# Antibody replacements against Gluconobacter TonB

The target is the energy transducer TonB from Gluconobacter.

Target sequence: MKYPKNLLLRQVQDRVSLACQVDPTGHAHGCHITDGRYMEFNQTALVFVEHAIFNPALQNGHPVKDDHYTLHINFRVK

Starting antibody Fv, numbered sequentially along each chain: VH: QVQLVQSGAEVKKPGSSVKVSCKASGGNFSTSSISWVRQAPGQGLEWMGSIIPLLELTNYAQKFQGRVTITADESTSTAYMELSSLRSEDTAVYYCARVERNKFTHWGQGTLVTVSS VL: DIQMTQSPSSVSASVGDRVTITCRASQGVGLMLNWYQQKPGKAPKLLIYAASKLQSGVPSRFSGSGSGTDFTLTISSLQPEDFATYYCQQFYKGFTFGQGTKVEIK

The two are predicted to dock like this:
């Protein structure tokens, strides 16, 4: 995954935290940044989760909506 | 609205490489997902890999790992697929496709690549 | 990789017939399955997504069902324009297409 160039040149690192809803087909909706210091990292993280597939919550073995899915994306030099 | 236009047909010799282009118009190329799918004559569809241009994030089918390279040029809204070490079994129509929520929603017209000695 | 096996490989049917095509995944894929139609010389066209949801502009005679490993595409009353090859596609882990089912008009 590409590191934003201006942040790589400055050797900036961050951990971006997101909260999303995950539907029964594994797609994330309504994602928002809950912790993140740099807009470029935050935008990168949001695009990444837009295309990701997640394991949906299960109820009696059946996929169900999960309204409180949280995740973290680390941006580290090297 | 979304259109994908691919480069023209190619004839290649075994052992060579081919690079097929896919120019997108409409939609947001940089944040989209572009996949490559091939179809040998009389055969089914075979996913090769994908790219998210903004992220330079690629994912390849295991069968093609090491032989396929997928790239993108955001300035021209063009994705590329390069397949190396060609064999006669690689003769196929190669499609690019836009993937939205893991559905192949828009397809290029296809590019016939013929590998013959 | 997840293998997708379609059945039957081909079917000959008359206009008005009910046609059923099955797709089996080598491991559970939840609802993460799509169906496509492909006519000769053309790119595939999406019919059904997320196992059972009808894509916009697709006739209601097409329906999908199933979850996990076993999925079905049904054409309730076959029309002449439905002569095509049909593919399932999983999206649980990468993408895998089934080998195809050719529907021929008798």
């Amino acid at each position: 995954m590409k590191y934003p160039k201006n942040l790589l040149l400055r050797q900036v690192q961050d951990r971006v935290s997101l909260a999303c809803q995950v539907d029964p087909t594994g797609h994330a909706h309504g994602c928002h940044i809950t912790d993140g210091r740099y807009m470029e990292f935050n935008q990168t993280a949001l695009v990444f989760v837009e295309h990701a597939i997640f394991n949906p919550a299960l109820q009696n073995g059946h996929p169900v909506k999960d309204d409180h899915y949280t995740l973290h994306i680390n941006f580290r030099v090297k | 609205q979304v259109q994908l236009v691919q480069s023209g047909a190619e004839v290649k010799k075994p052992g060579s490489s081919v690079k097929v282009s896919c120019k997108a118009s409409g939609g947001n190329f940089s944040t989209s997902s572009i996949s490559w799918v091939r179809q040998a004559p009389g055969q089914g569809l075979e996913w090769m890999g994908s790219i998210i241009p903004l992220l330079e994030l690629t994912n390849y089918a295991q069968k093609f790992q090491g032989r396929v390279t997928i790239t993108a040029d955001e300035s021209t809204s063009t994705a590329y697929m390069e397949l190396s070490s060609l064999r006669s079994e690689d003769t196929a129509v190669y499609y690019c496709a836009r993937v939205e929520r893991n559905k192949f929603t828009h397809w290029g017209q296809g590019t016939l690549v013929t590998v013959s000695s | 990789d997840i293998q997708m096996t379609q059945s039957p490989s081909s079917v000959s049917a008359s206009v008005g017939d009910r046609v059923t095509i099955t797709c089996r995944a080598s491991q559970g894929v939840g609802l993460m399955l799509n169906w496509y139609q492909q006519k000769p010389g053309k790119a595939p066209k999406l019919l059904i997504y997320a196992a059972s949801k009808l894509q916009s502009g697709v006739p209601s005679r097409f329906s999908g069902s199933g979850s996990g490993t076993d999925f079905t595409l049904t054409i309730s009353s076959l029309q002449p324009e439905d002569f095509a090859t049909y593919y399932c596609q999983q999206f649980y882990k990468g993408f895998t297409f089934g080998q195809g089912t050719k529907v021929e008009i008798k």

All structures and effects here come from computer prediction, and no binding has been measured.

## The CDR-H2 loop

Q: Heavy-chain Leu57 rests against the target's Met1 and Phe48. Does predicted binding rise after p.Leu57Gln?

A: No, it falls, and the starting design remains the baseline. The glutamine only grazes Phe48, and neither it nor heavy-chain Leu55 holds on to the target's Met1. A polar amide is probably a poor partner for these nonpolar side chains.

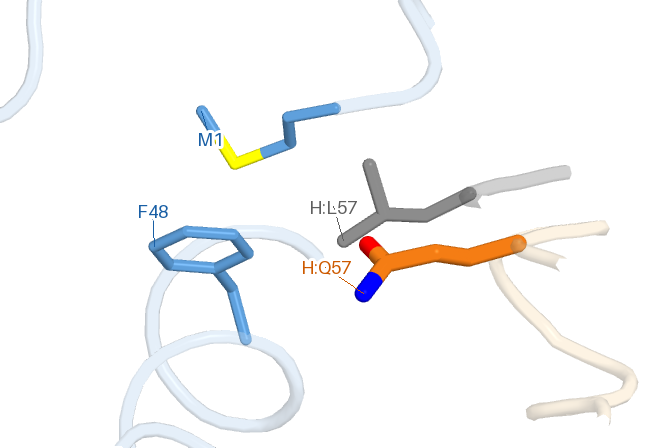
Heavy-chain p.Leu57Gln beside target Met1 and Phe48, with the old side chain gray, the new one orange and target residues blue. Dashes in these pictures mark polar contacts in a single prediction; the text counts only contacts that most of the models share.

Q: Heavy-chain Leu54 lies against Val47 on the target's helix. What is the verdict on p.Leu54Asp?

A: Strongly detrimental in the prediction, so the leucine stays. The variant has no reliable pose, which leaves its contacts unknown. One plausible cause is the cost of stripping water from a charged group next to valine.

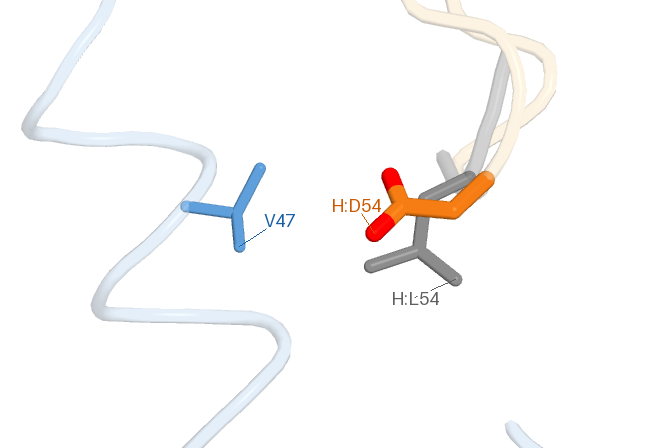
Heavy-chain p.Leu54Asp near target Val47, with the variant overlaid on the earlier design's pose.

## The light-chain loops

Q: Light-chain Gly30, in CDR-L1, makes no lasting contact with the target. Is the p.Gly30Leu variant predicted to bind more tightly than the baseline?

A: Yes, more tightly, and it becomes the baseline. The leucine reaches the target's loop residues Pro56 and Pro63, while heavy-chain Ser33 gains contact with the target's His51. Proline rings offer nonpolar surface, which leucine can cover and glycine cannot, and this likely explains the gain.

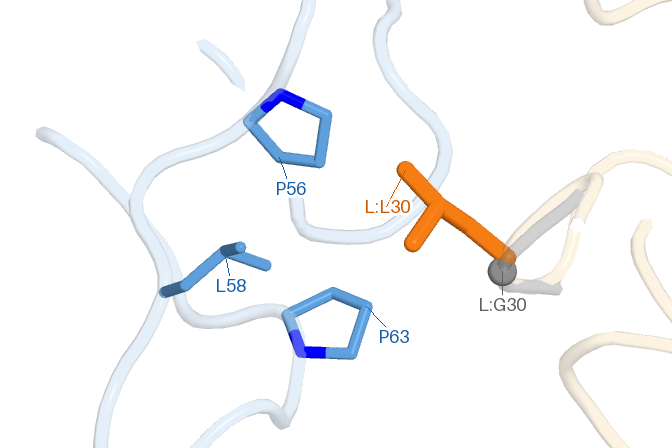
Light-chain p.Gly30Leu with target Pro56, Leu58 and Pro63.

Q: Light-chain Tyr92, in CDR-L3, only brushes the target's Ile53 and Asn55. Does modelled binding rise after p.Tyr92Arg?

A: Yes, it rises, and the replacement joins the baseline. The arginine forms a hydrogen bond with Asn55. A long, flexible donor seems to suit this polar residue better than a loosely placed ring.

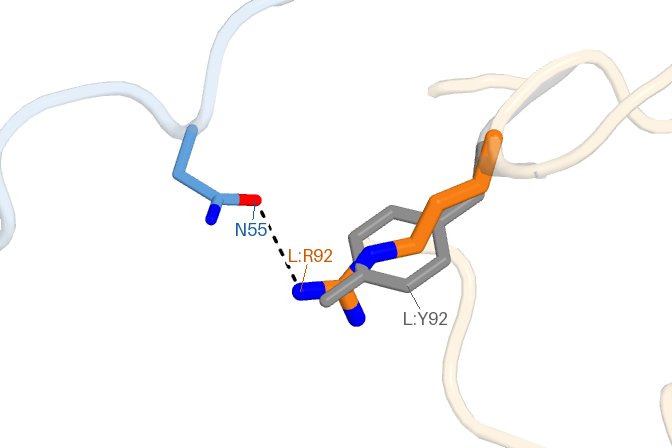
Light-chain p.Tyr92Arg with target Asn55.

## CDR-H2 and the CDR3 loops

Q: Heavy-chain Leu55 nestles among the target's Met1, Thr44, Val47 and Phe48, and its backbone hydrogen-bonds to that of the target's Lys2. What is the verdict on p.Leu55Met?

A: Neutral in the prediction, and the baseline keeps leucine. Methionine preserves all these contacts, including the backbone bond. Being nonpolar and similar in size, it probably fills the same space about equally well.

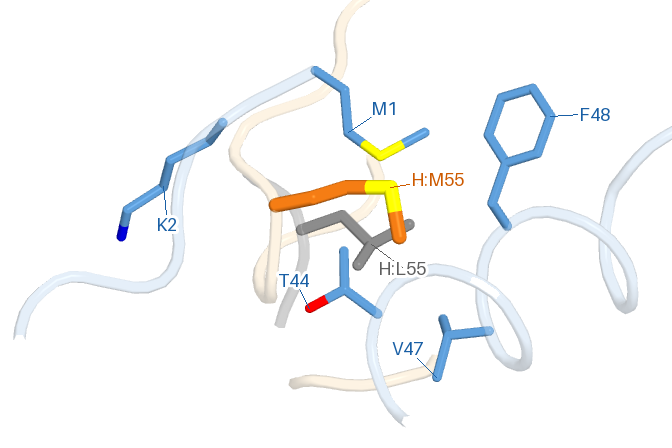
Heavy-chain p.Leu55Met among target Met1, Lys2, Thr44, Val47 and Phe48.

Q: Heavy-chain Arg101, in CDR-H3, lies against the target's His27 and hydrogen-bonds to it through its own backbone. It also bonds to the backbone of the target's Ala28. Is the p.Arg101Pro variant expected to bind more tightly than the baseline?

A: No, less tightly, so arginine stays. Proline still touches His27, but the hydrogen bonds disappear, as does the one from heavy-chain Asn102 to His27. Light-chain Phe91 shifts from the target's His27 and Ile53 to its Thr25. Proline has neither a backbone NH nor a polar side chain, which likely undoes this network.

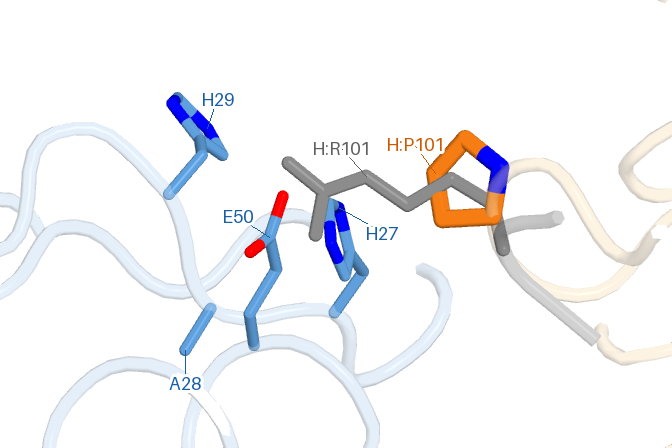
Heavy-chain p.Arg101Pro near target His27, Ala28, His29 and Glu50.

Q: Light-chain Phe91, in CDR-L3, presses against the target's His27 and Ile53. Does predicted binding rise after p.Phe91Leu?

A: No, it falls sharply, and the replacement is dropped. Leucine keeps only a faint contact with Ile53. Heavy-chain Arg101 loses its backbone bond to His27, and heavy-chain Ser33 leaves the target's His51. The broad aromatic ring may help seat both antibody chains in a way that smaller leucine cannot.

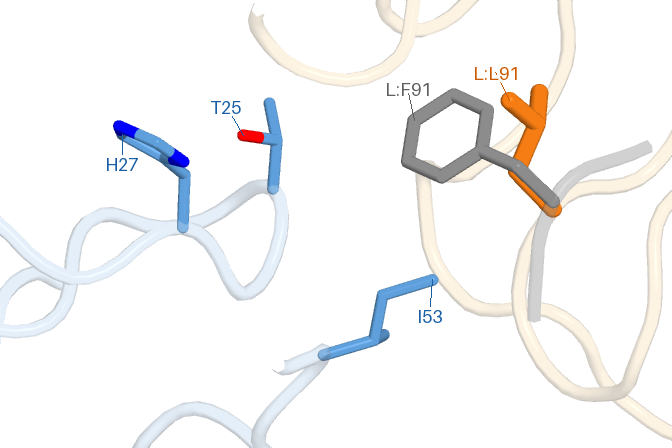
Light-chain p.Phe91Leu with target Thr25, His27 and Ile53.

Q: Heavy-chain Asn102, in CDR-H3, hydrogen-bonds to the target's His27. What is the verdict on p.Asn102Ser?

A: Beneficial in the prediction, and this step sets a new baseline. Serine keeps the bond while its neighbors rearrange. Heavy-chain Arg101 gains the target's His29. Light-chain Met32 and Phe91 leave the target's Ile53 for its Pro56 and Thr25, respectively, and light-chain Ala50 loses Thr25. A shorter polar side chain may let the loops settle better, though this mixed exchange of contacts does not establish the cause.

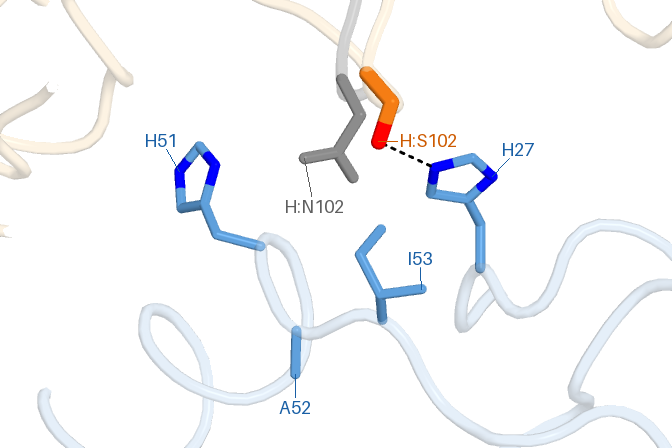
Heavy-chain p.Asn102Ser near target His27, His51 and Ile53.

## The CDR-L1 loop

Q: Light-chain Met32 touches the target's Thr25 and Pro56. Is the p.Met32Tyr variant predicted to bind more tightly than the baseline?

A: No, less tightly, so methionine stays. Tyrosine contacts the target's Thr25, Gly26 and Ile53 and hydrogen-bonds to the target backbone at Gly26 and Phe54. It gives up Pro56, and light-chain Ala50 touches Thr25 in place of light-chain Phe91. The added bonds would suggest a gain, so the contacts do not readily explain the result. The rigid ring may disturb a fit that flexible methionine allows.

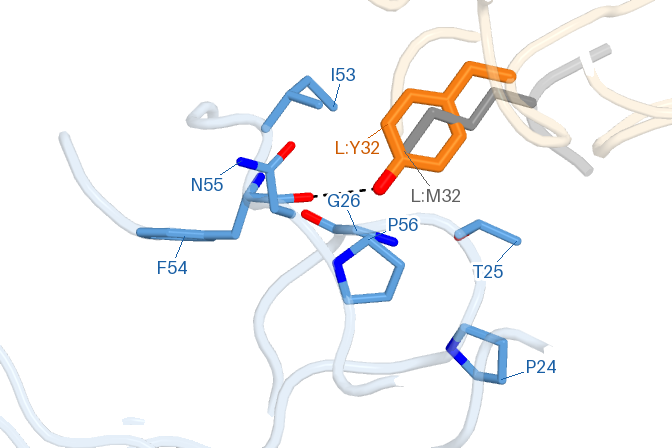
Light-chain p.Met32Tyr among target Thr25, Gly26, Ile53, Phe54 and Pro56.

Q: Light-chain Leu30 covers the target's Pro56 and Pro63. Does computed binding rise after p.Leu30Tyr?

A: No, it stays about flat, and leucine is retained. Tyrosine touches the same prolines and adds the target's Leu58, while heavy-chain Arg101 loses the target's His29. Covering the prolines appears to be what matters, and either side chain can do it.

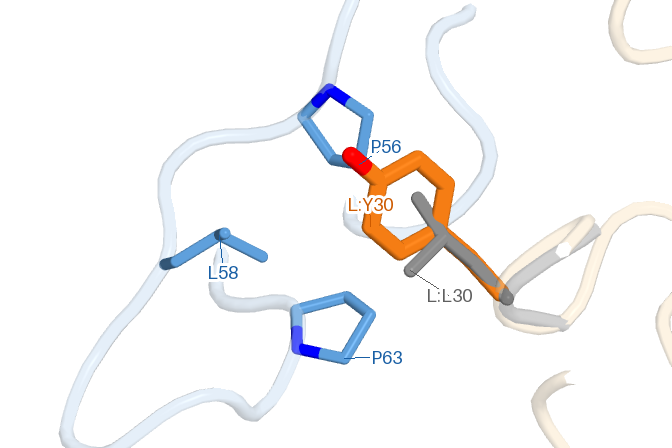
Light-chain p.Leu30Tyr with target Pro56, Leu58 and Pro63.

## The heavy-chain loops

Q: Heavy-chain Thr31, in CDR-H1, touches the target's Val47, and its backbone hydrogen-bonds to the target's His51. What is the verdict on p.Thr31Gln?

A: Neutral in the model, leaving the baseline unchanged. Glutamine keeps these interactions, although heavy-chain Leu57 slips off the target's Met1. Because the hydrogen bond comes from the backbone, it probably depends little on which of these side chains is present.

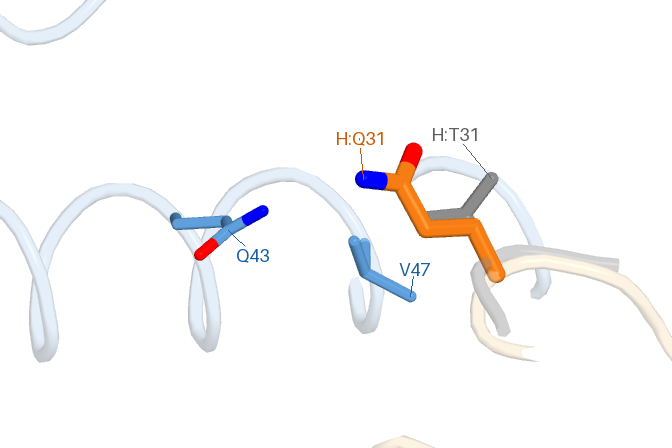
Heavy-chain p.Thr31Gln near target Gln43 and Val47.

Q: Heavy-chain Ser33, also in CDR-H1, sits against the target's His51. Is the p.Ser33Asp variant expected to bind more tightly than the baseline?

A: No, less tightly, and serine stays. Aspartate makes only marginal contact with His51. Heavy-chain Leu57 loses the target's Met1, and light-chain Met32 regains the target's Ile53. Aspartate can pair with histidine, but no such bond appears here, so the larger, charged group may bring a cost with no return.

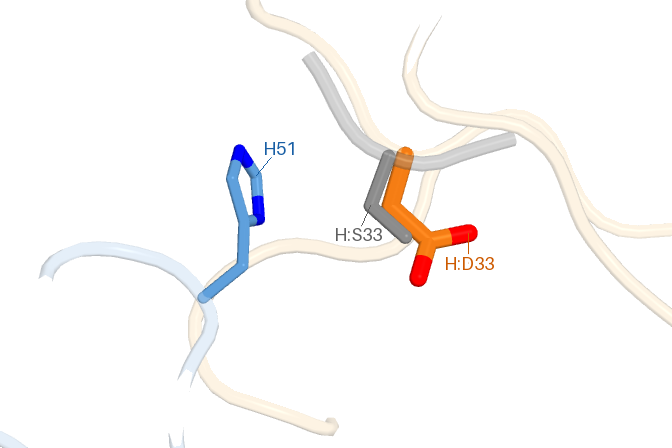
Heavy-chain p.Ser33Asp with target His51.

Q: Heavy-chain Ser102 holds a hydrogen bond to the target's His27. Does predicted binding rise after p.Ser102Pro?

A: No, it falls steeply, and the baseline stands. Proline finds no stable contact with the target. Neighboring heavy-chain Arg101 loses its bonds to the target's His27 and Ala28 and moves from His29 toward His51 and Ile53. Proline probably reshapes CDR-H3 as well as removing the hydroxyl, so the disruption spreads beyond its own position.

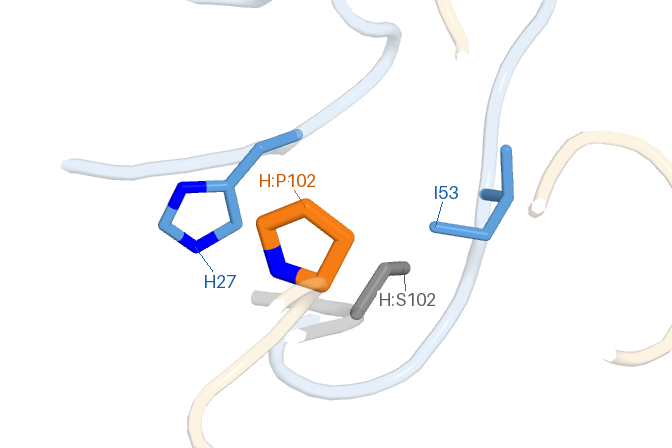
Heavy-chain p.Ser102Pro near target His27 and Ile53.

Q: In the current baseline, heavy-chain Leu54 contacts the target's Gln43 and Val47. What is the verdict on p.Leu54Ile?

A: Neutral in the prediction, so leucine remains. Isoleucine merely skims the target's Lys2 and Val47, with no evident penalty. Considered alongside the aspartate step, this suggests that avoiding negative charge here matters more than a snug fit.

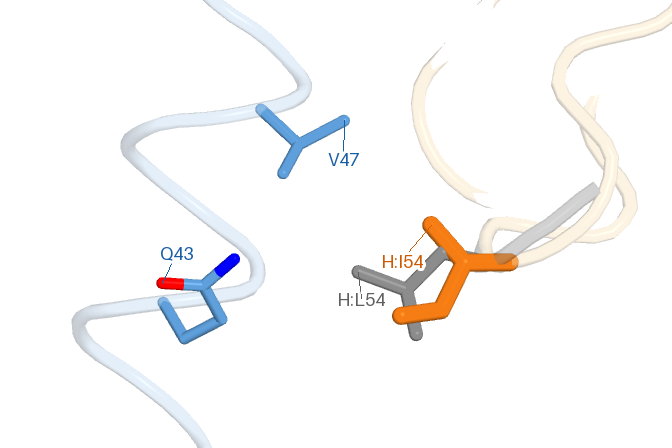
Heavy-chain p.Leu54Ile with target Gln43 and Val47.

Q: The baseline still has heavy-chain Ser102 bonded to the target's His27. Is the p.Ser102Gly variant predicted to bind more tightly?

A: No, less tightly, and serine is kept. Glycine hardly reaches His27 and forms no bond to it, while light-chain Met32 returns to the target's Ile53. Small size alone is evidently not enough. Serine likely outperforms asparagine, proline and glycine because it is both compact and able to make the hydrogen bond.

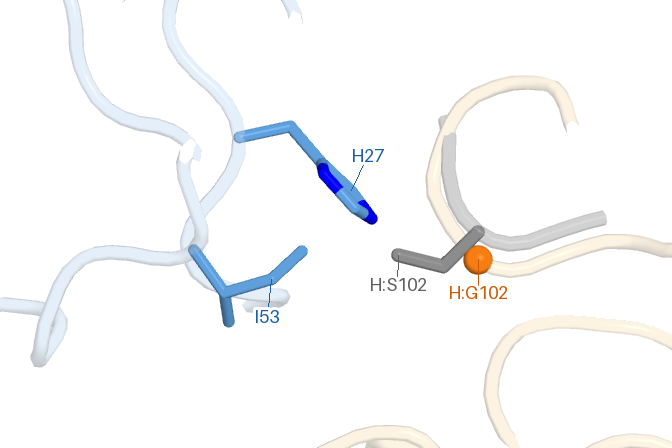
Heavy-chain p.Ser102Gly near target His27 and Ile53.

Q: Heavy-chain Leu55 occupies the space between the target's Met1, Thr44, Val47 and Phe48, with a backbone bond to the target's Lys2. Does modelled binding rise after p.Leu55Trp?

A: No, it falls a long way, and the replacement is dropped. Tryptophan lies instead against the target's Lys2, Pro4 and Thr44 and hydrogen-bonds to Thr44. The backbone bond and the contacts with Met1, Val47 and Phe48 are lost, and heavy-chain Arg101 leaves the target's His29. A site that accepts leucine and methionine seems too tight for tryptophan.

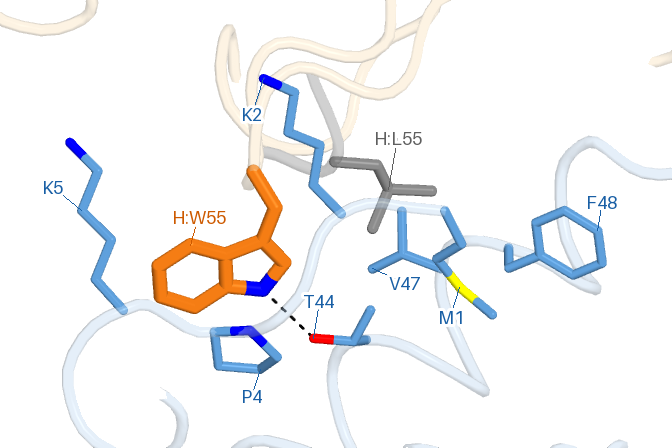
Heavy-chain p.Leu55Trp among target Met1, Lys2, Pro4, Thr44, Val47 and Phe48.

Q: Heavy-chain Thr58, in CDR-H2, has no persistent target contact. What is the verdict on p.Thr58Ala?

A: Neutral in the prediction, and threonine stays. Alanine also remains clear of the target, which probably explains the indifference. Heavy-chain Leu54 loses the target's Gln43 and heavy-chain Leu57 loses the target's Met1, suggesting that these contacts are dispensable.

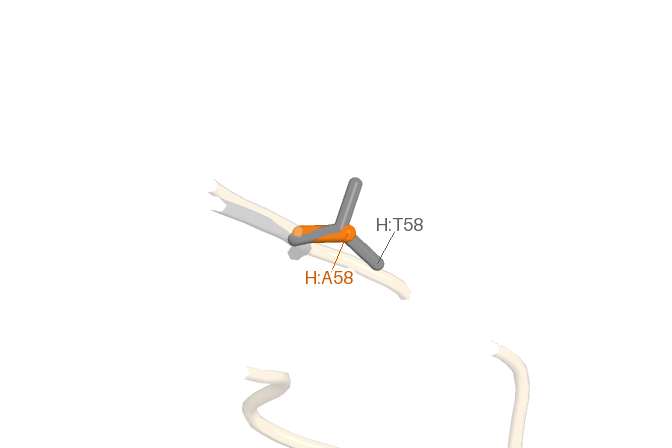
Heavy-chain p.Thr58Ala, with no target residue near enough to be drawn.

Q: Heavy-chain Glu56, in CDR-H2, lies along the target's Lys2 and forms a salt bridge with it. Is the p.Glu56Thr variant expected to bind more tightly than the baseline?

A: No, about as tightly, so glutamate remains. Threonine keeps the contact but not the salt bridge. Water may compete well enough for these charges that pairing them adds little.

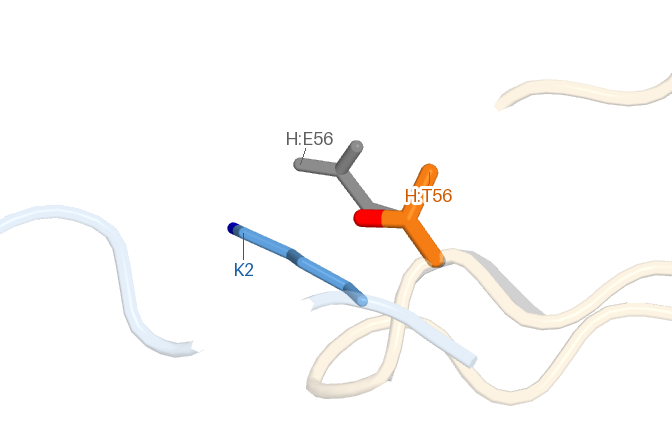
Heavy-chain p.Glu56Thr with target Lys2.

## The whole interface

The best design carries light-chain p.Gly30Leu, light-chain p.Tyr92Arg and heavy-chain p.Asn102Ser. It is predicted to bind far better than the starting antibody, and its interface is modelled with confidence.

Final sequence: VH: QVQLVQSGAEVKKPGSSVKVSCKASGGNFSTSSISWVRQAPGQGLEWMGSIIPLLELTNYAQKFQGRVTITADESTSTAYMELSSLRSEDTAVYYCARVERSKFTHWGQGTLVTVSS VL: DIQMTQSPSSVSASVGDRVTITCRASQGVLLMLNWYQQKPGKAPKLLIYAASKLQSGVPSRFSGSGSGTDFTLTISSLQPEDFATYYCQQFRKGFTFGQGTKVEIK

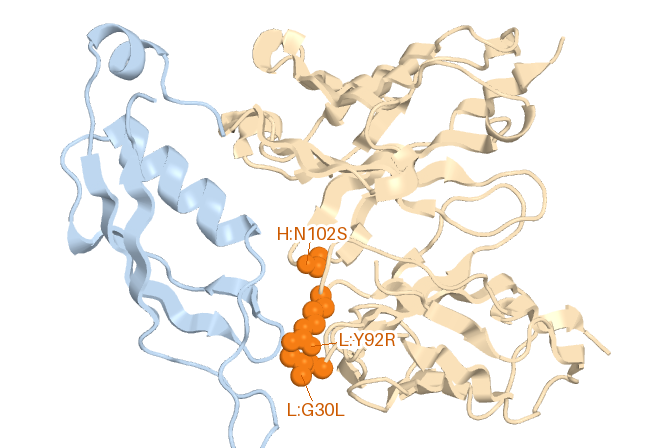
The final complex, with the target pale blue, the antibody pale orange and side chains that differ from the start as orange spheres.

Around the target's Met1, Val47 and Phe48, the predictions favor medium-sized nonpolar side chains on the heavy chain: leucine or isoleucine at 54, leucine or methionine at 55, and leucine at 57. They disfavor aspartate at 54, the bulk of tryptophan at 55 and polar glutamine at 57. Beside the target's His51, small, neutral heavy-chain Ser33 is preferred to aspartate.

At the target's His27, they favor hydrogen bonds from heavy-chain Arg101 and a compact heavy-chain Ser102, supported by the aromatic ring of light-chain Phe91. Proline at either heavy-chain position, glycine at 102 and leucine in place of the ring are all disfavored.

Along the target's Pro56 and Pro63, they favor leucine or tyrosine over glycine at light-chain 30, with flexible methionine rather than tyrosine at light-chain 32. Arginine is preferred at light-chain 92, although its bond to the target's Asn55 is not among the final model's steady contacts. Heavy-chain 31, 56 and 58 tolerate the replacements tried. Overall, the predictions favor covering nonpolar patches while preserving the backbone bonds, and they disfavor extra bulk that displaces existing contacts, even when it brings new hydrogen bonds.